# Fitting a minibinder to a lasso peptide biosynthesis B2 protein

The target is the lasso peptide biosynthesis B2 protein of Microbulbifer elongatus, or possibly one domain of it, and the starting design is a three-helix minibinder of 76 residues. All structures and binding effects here come from prediction, not laboratory measurement.

Target sequence: MTWLRDGQPRGRPQFKIVDIYRFFVSVGYAVLSKRLLHFRKIVSLADKSRKSAPPAGSVSIESLAALVRIFDWLRPFAFKKTDECFLYCWALSRFLGKYGIYPSWVFAVQEQPFAAHCWLQHESYVLTDIPFNLRRMTPILVI

Starting design: NKPLAEMSPEERLEFLAALLERAKRQLRELIARGADPKSIKQLEEAIEWIEEAESFVRNPRTSEAGLEVLRRFEAQ

Backbone model:
């Protein structure tokens, strides 16, 4: 597995006004739905969104990486990337959905010590994490 | 040790049930010894996710794309 953003520039990405609009709409929906809905309902909504999407054409890795970079640049203005992998993945999945991109949402556990973590993945690319940090995780659910 | 992607639904449910029992046992131990609330909450979240994974196996909603992602992860 490869980190999608490995070797990507750290500076400000190029983005349009529509990218800012889509970011805040997606984060607003993710934050509100996380506050109002149980985990299982959010998983159901994510599954439904993916299934109702038109069949995806080939996804350009370069385009996907550019979008994730825009999201990560804007994210600090909206919420902290603390210990909330669920909110991060949910908000990013909503954002990418605005561009017709629906990466897999992987839920995993580690046993010693017990910990839960989730990430977004497209093919062999991990969007949200450095793959080395995931090496001890056991995936239990993929949406 | 069979990869999860190669398990039958029945084998996956057995795996998840065993994992759930270990997690619940660990949670009882953490509570009994007065472990910090963050550790307890993290384990409670893990338990919730394992239970949802069981639900997905019983009522399959995962696409072939999702199964391919699991296979690629396990091949690493």
């Amino acid at each position: 597995m490869t980190w999608l953003r490995d070797g990507q520039p750290r500076g400000r990405p190029q983005f349009k006004i529509v990218d800012i609009y889509r970011f805040f709409v997606s984060v607003g929906y993710a934050v509100l739905s996380k506050r109002l809905l149980h985990f299982r309902k959010i998983v159901s909504l994510a599954d439904k969104s993916r299934k109702s999407a038109p069949p995806a054409g080939s996804v350009s890795i370069e385009s996907l990486a550019a979008l994730v970079r825009i999201f990560d640049w804007l994210r600090p203005f909206a919420f902290k990337k603390t210990d909330e992998c669920f909110l991060y993945c949910w908000a990013l999945s909503r954002f990418l959905g605005k561009y017709g991109i629906y990466p897999s949402w992987v839920f995993a556990v580690q046993e010693q010590p017990f910990a839960a973590h989730c990430w977004l993945q497209h093919e062999s690319y991990v969007l949200t994490d450095i793959p080395f940090n995931l090496r001890r995780m056991t995936p239990i659910l993929v949406i | 040790n069979k990869p999860l992607a190669e398990m039958s639904p029945e084998e996956r449910l057995e795996f998840l049930a065993a994992l759930l029992e270990r997690a619940k046992r660990q949670l009882r131990e953490l509570i009994a010894r007065g472990a910090d609330p963050k550790s307890i909450k993290q384990l409670e979240e893990a338990i919730e996710w394992i239970e949802e994974a069981e639900s997905f196996v019983r009522n399959p909603r995962t696409s072939e794309a999702g199964l391919e992602v699991l296979r690629r992860f396990e091949a690493q």

The binder's first helix lies against target F114, E111 and I140. Its second runs past target F39, F107 and V43, and its third reaches target W119, P139 and V142. Each mutant is built on, and compared with, the best design so far: the baseline. Mutations always refer to binder residues.

## 1. W49->Y + G66->D

On helix 2, W49 rests against target F39, F107 and A116 through C118. On helix 3, G66 grazes target S104 and V142. What do a smaller ring and an added acid do?

The mutant is a better predicted binder and becomes the baseline. Y49 keeps the same partners, while D66 forms a salt bridge with target R50 and meets V142. The charge pair may explain the gain, though neither mutation is tested alone.

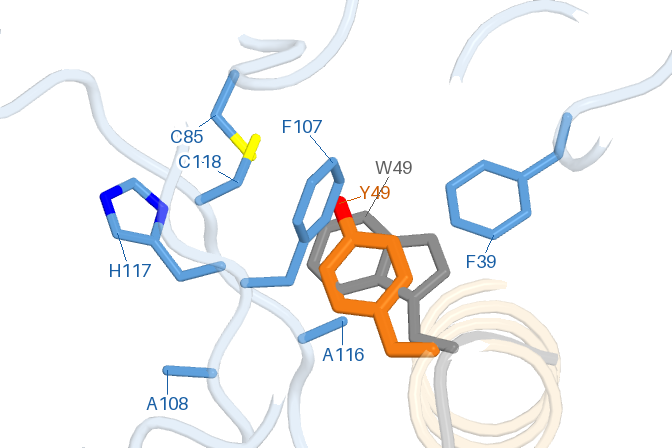
W49->Y near target F39, F107 and H117, with the old side chain gray, the new one orange and target residues blue. Here and below, any dashes link polar atoms that lie close in one sampled model; the discussion ignores those that don't recur across predictions.

## 2. V69->I + F73->V

On helix 3, V69 touches target S104 and V142, and F73 covers target M1, W119, M137 and P139. What happens when one grows and the other shrinks?

The ranking holds about level, so the baseline stays. I69 adds target E123, and V73 loses only M137, suggesting that position 73 can manage without a ring.

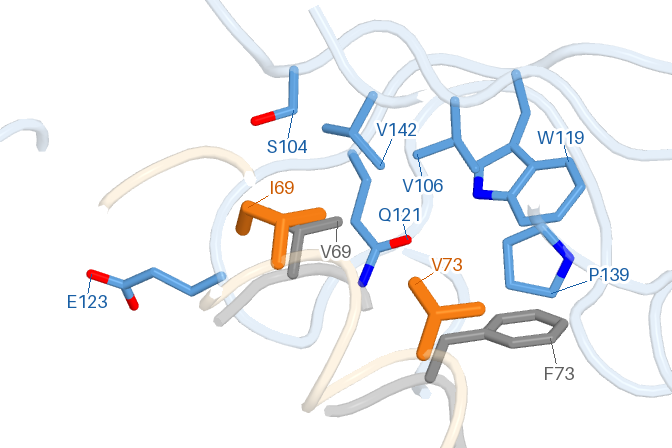
V69->I + F73->V beside target S104, W119 and P139.

## 3. A46->S + E52->D + F73->L

A46 brushes target V109, A115 and A116, while E52 lies along target F39, R40, V43 and L141. F73 still covers the target's W119 patch. How do three chemically modest swaps fare?

They rank far lower, and the binder shifts. D52 retains only target F39, L73 moves to target L32 and L36, and D66 loses its salt bridge. Shortening residue 52 may loosen helix 2, but the rearrangement obscures the cause.

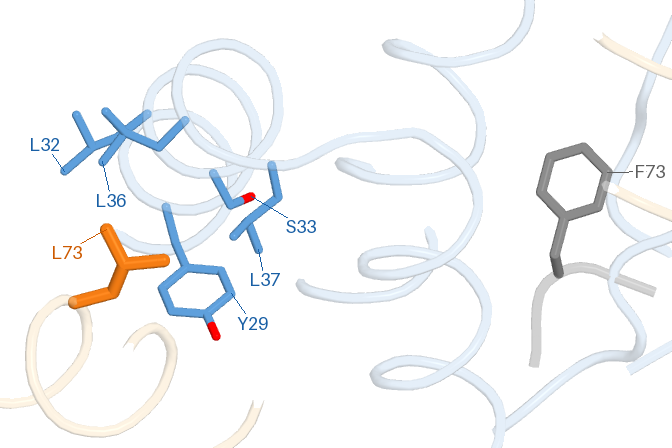
F73->L near target L32 and L36, with the old binder overlaid on the new pose.

## 4. R22->I + F73->S

On helix 1, R22 pairs with target E111 and leans on F114. F73 lies among target M1, W119, M137 and P139. What if the charged site turns greasy and the greasy one polar?

The result is a poorer predicted binder. I22 keeps target F114 but loses the salt bridge. S73 hydrogen-bonds to target Q121, yet of its old partners keeps only P139. Either loss could matter.

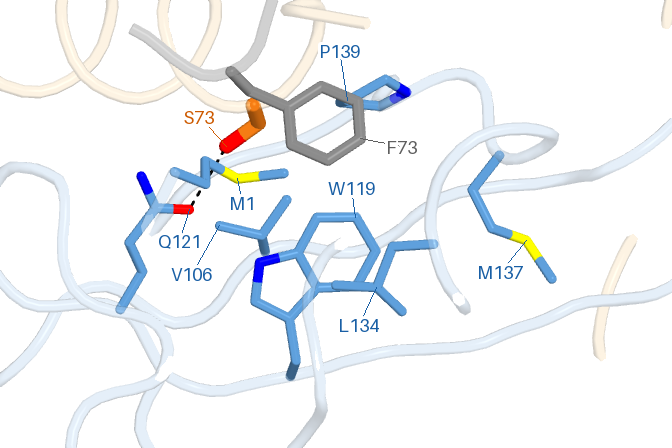
F73->S near target W119, Q121 and P139.

## 5. L4->S + Y49->L

L4, in the opening loop, skims target P139 and I140. Y49 spans target F39, F107 and A116 through C118. Can smaller side chains do these jobs?

This mutant ranks lower. S4 has no stable partner, and L49 gains target I140 but gives up A116 through C118. Leucine probably lacks the ring's reach.

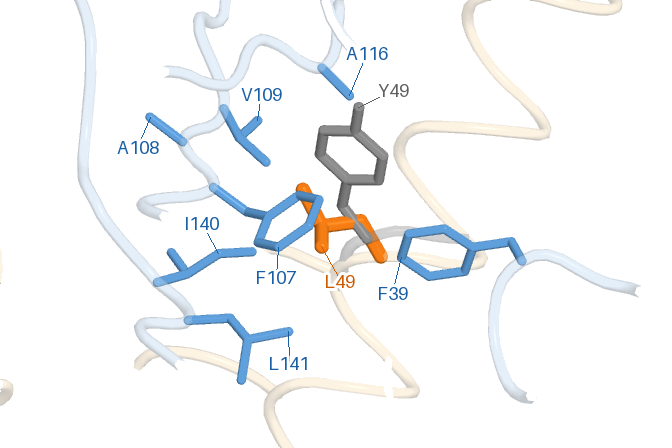
Y49->L among target F39, F107 and I140.

## 6. A23->L + Y49->T + N59->R

A23 touches target F114, Y49 occupies the site beside target F107, and loop residue N59 has no lasting contact. What comes of shrinking the middle one and enlarging the others?

Predicted binding is far poorer. T49, like leucine, misses target A116 through C118, and R59 finds no partner. L23 touches target F114, but binder L19, R22 and Q26 all lose it, perhaps crowded away.

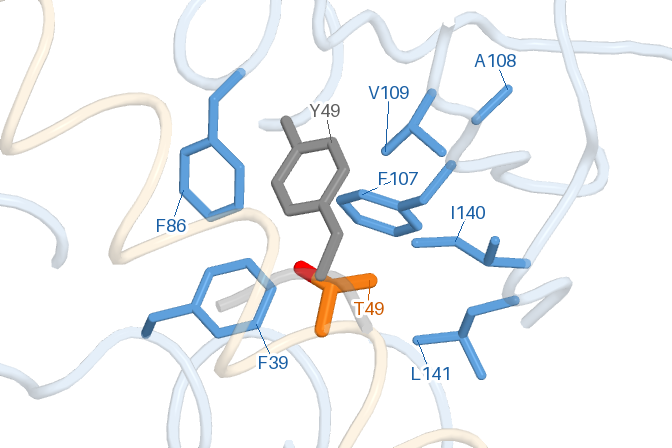
Y49->T near target F39, F107 and L141.

## 7. L16->V + Q26->M

On helix 1, L16 meets target I140 and Q26 meets target F114. How does this nonpolar pair of replacements compare?

It ranks lower. V16 falls short of target I140, and although M26 keeps F114, binder R22 loses it. Helix 1 may sit less snugly.

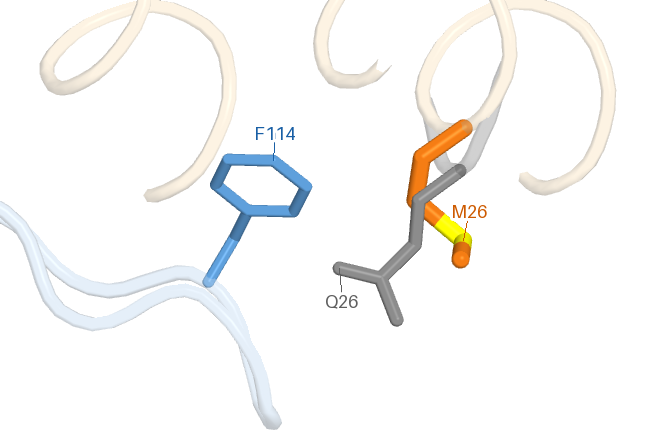
Q26->M beside target F114.

## 8. E48->K + A53->M + F56->Y

Along helix 2, E48 touches target F39, A53 faces target I140, and F56 contacts target V43, D47, L141 and I143. What follows from a reversed charge and extra bulk?

The mutant is a far poorer predicted binder, with a shifted pose. K48 loses contact, M53 reaches target F107 and V109, and Y56 trades target D47 for R40. Methionine may be too large for alanine's space, though it is not tested separately.

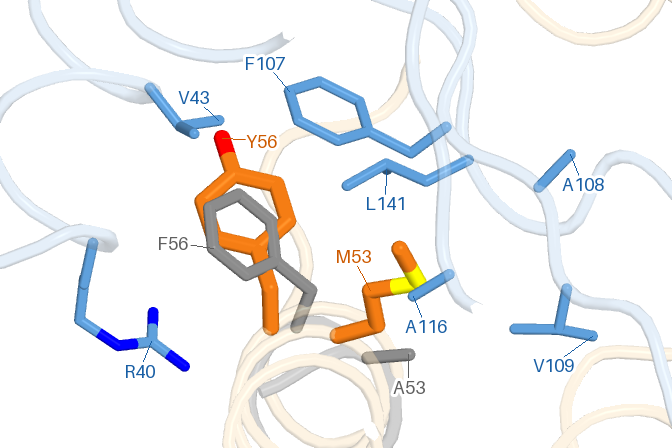
A53->M + F56->Y near target V43, F107 and V109, with the old binder overlaid on the new pose.

## 9. S39->L + E52->L + F73->V

Binder S39 has no regular partner, E52 lies along target F39, R40, V43 and L141, and F73 sits by target W119. What do three aliphatic replacements bring?

They rank higher, and all three enter the baseline. L52 exchanges target R40 for F107, L39 stays clear of the target, and V73 touches target Q121 and P139. Binder Q42 also gains a hydrogen bond to the target's F114 backbone. Leucine at 52 is a plausible cause, since it suits these oily neighbors better than glutamate does.

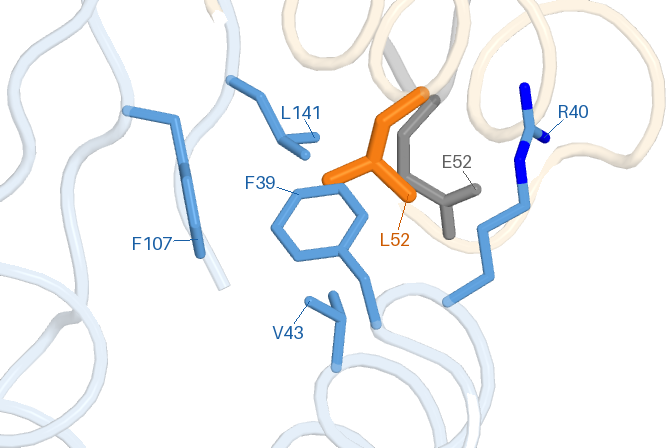
E52->L among target F39, V43, F107 and L141.

## 10. L4->I + E48->Q + E51->D

L4 now rests on target I140, while E48 and E51 just graze target F39 and R40, respectively. Do close chemical relatives make a difference?

The ranking hardly moves, and the baseline stands. All three new residues make only faint contact, consistent with tolerant positions at the rim.

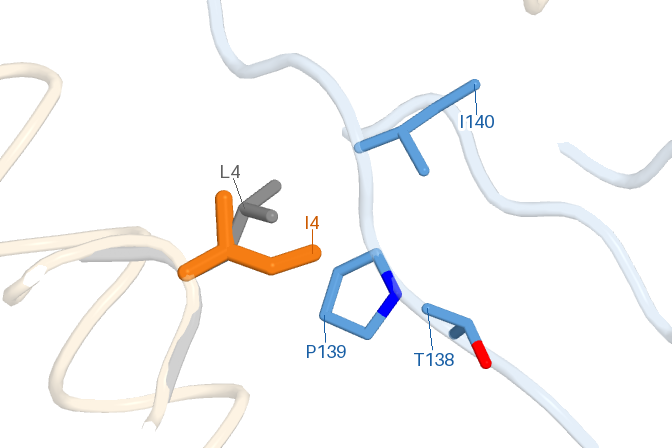
L4->I beside target T138, P139 and I140.

## 11. A46->S + R61->H

A46 nestles against target F114 and A115, and the backbone of loop residue R61 hydrogen-bonds to target K51. How do a hydroxyl and an imidazole fare here?

They make a poorer predicted binder. H61 preserves the backbone bond, and S46 even adds hydrogen bonds to the target backbone at A115 and A116. The contacts do not readily explain the drop.

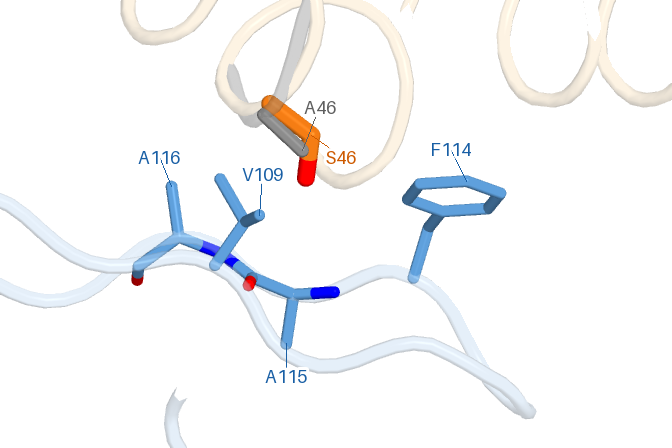
A46->S near target F114, A115 and A116.

## 12. L52->S + R61->S

L52 sits among target F39, V43, F107 and L141, and R61 makes its backbone bond to target K51. What does serine do at both?

The mutant ranks far lower. S52 only brushes target F39, R40 and L141, and S61 loses the hydrogen bond. Emptying the hydrophobic site at 52 probably contributes.

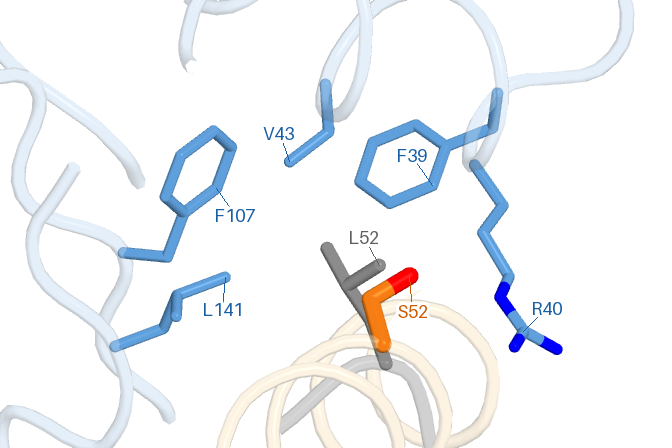
L52->S near target F39, F107 and L141.

## 13. E45->F + F56->L + D66->F

E45 skims target A116, and F56 contacts target V43, D47, L141 and I143. D66 now pairs with target R50 and K51, though it lies near the like-charged D47. What happens when one ring goes and two arrive?

Predicted binding is poorer. F45 remains peripheral, L56 keeps only target L141, and F66 lies along target P139 through V142. That packing apparently cannot offset the lost salt bridges and reduced coverage at 56.

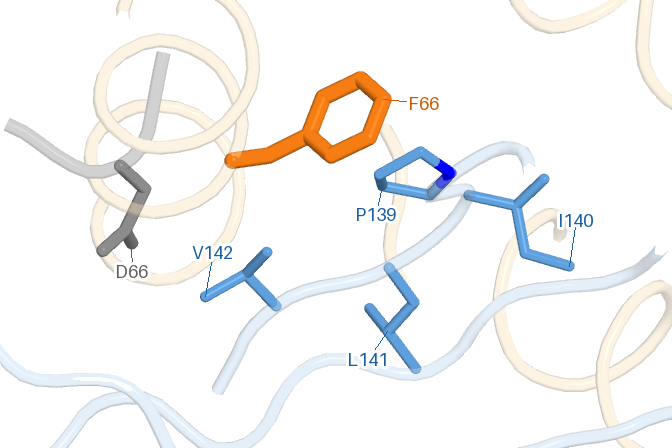
D66->F along target P139 through V142, with the old binder overlaid on the new pose.

## 14. L16->A + L19->M + Q42->H

L16 touches target I140, L19 touches target E111 and F114, and Q42 bonds to the target's F114 backbone. How does reworking all three turn out?

It ranks about the same and is not kept. A16 loses contact and H42 loses the bond, but M19 reaches target V109 and I140 alongside F114, possibly compensating.

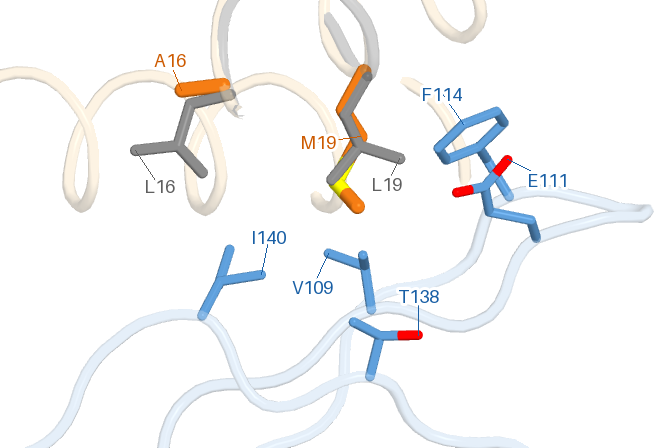
L16->A + L19->M near target V109, F114 and I140.

## 15. I47->V + E48->D

Binder I47 has no consistent target contact, and E48 lightly touches target F39. What does trimming a carbon from each do?

Predicted binding is essentially unchanged, as is the baseline. V47 stays off the target and D48 rests on target F39, so neither length seems critical.

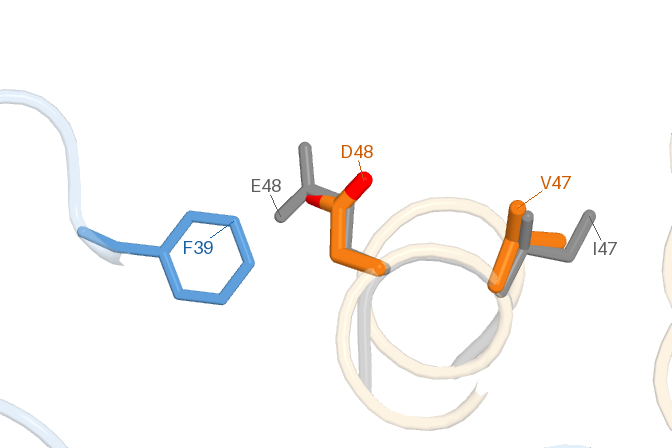
I47->V + E48->D with target F39.

## 16. Y49->W + D66->G

Y49 spans target F39, F107 and A116 through C118, and D66 pairs with target R50 and K51. What if both revert to their starting identities?

The mutant ranks lower, echoing the first comparison. W49 keeps every partner and adds target F86, whereas G66 has no salt bridges. This points toward the aspartate without isolating it.

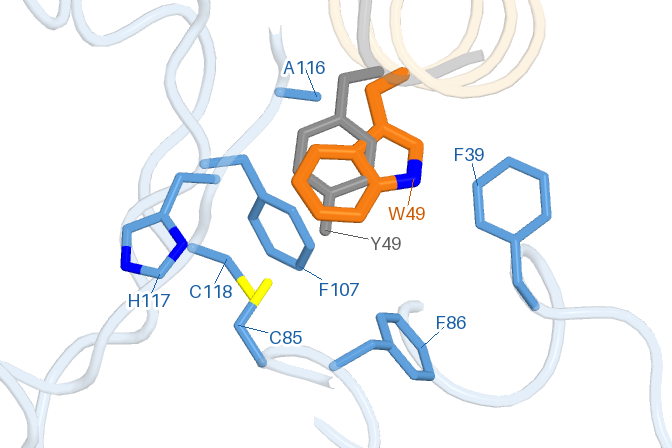
Y49->W among target F39, F86, F107 and H117.

## The overall best and its lessons

The best design is mutant 9, carrying S39->L + W49->Y + E52->L + G66->D + F73->V. It ranks far higher than the start, and its interface is predicted with confidence.

Final design: NKPLAEMSPEERLEFLAALLERAKRQLRELIARGADPKLIKQLEEAIEYIELAESFVRNPRTSEADLEVLRRVEAQ

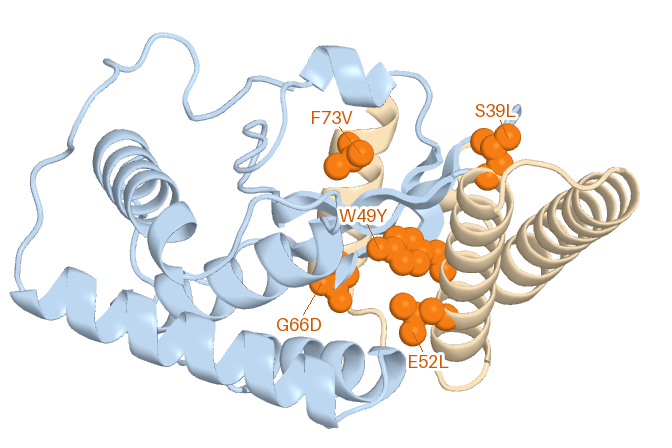
The final complex, with the target pale blue, the binder pale orange and side chains that differ from the start as orange spheres.

Because the mutations come in groups, lessons about single positions remain inferences. The predictions favor a hydrophobic face on binder helix 2: an aromatic ring at 49 reaching target A116 through C118, leucine at 52 against target F39 and F107, and phenylalanine at 56 beside target V43 and L141. Alanine looks safest at 46 and 53.

Around that face, they favor aspartate at 66 for target R50 and K51, arginine at 22 for target E111, and nonpolar contact from helix 1 with target F114 and I140. Valine suffices at 73, and 4, 47, 48 and 51 accept conservative swaps. They disfavor a nonaromatic residue at 49, a short polar one at 52, added bulk at 23 or 53, and giving up the salt bridges.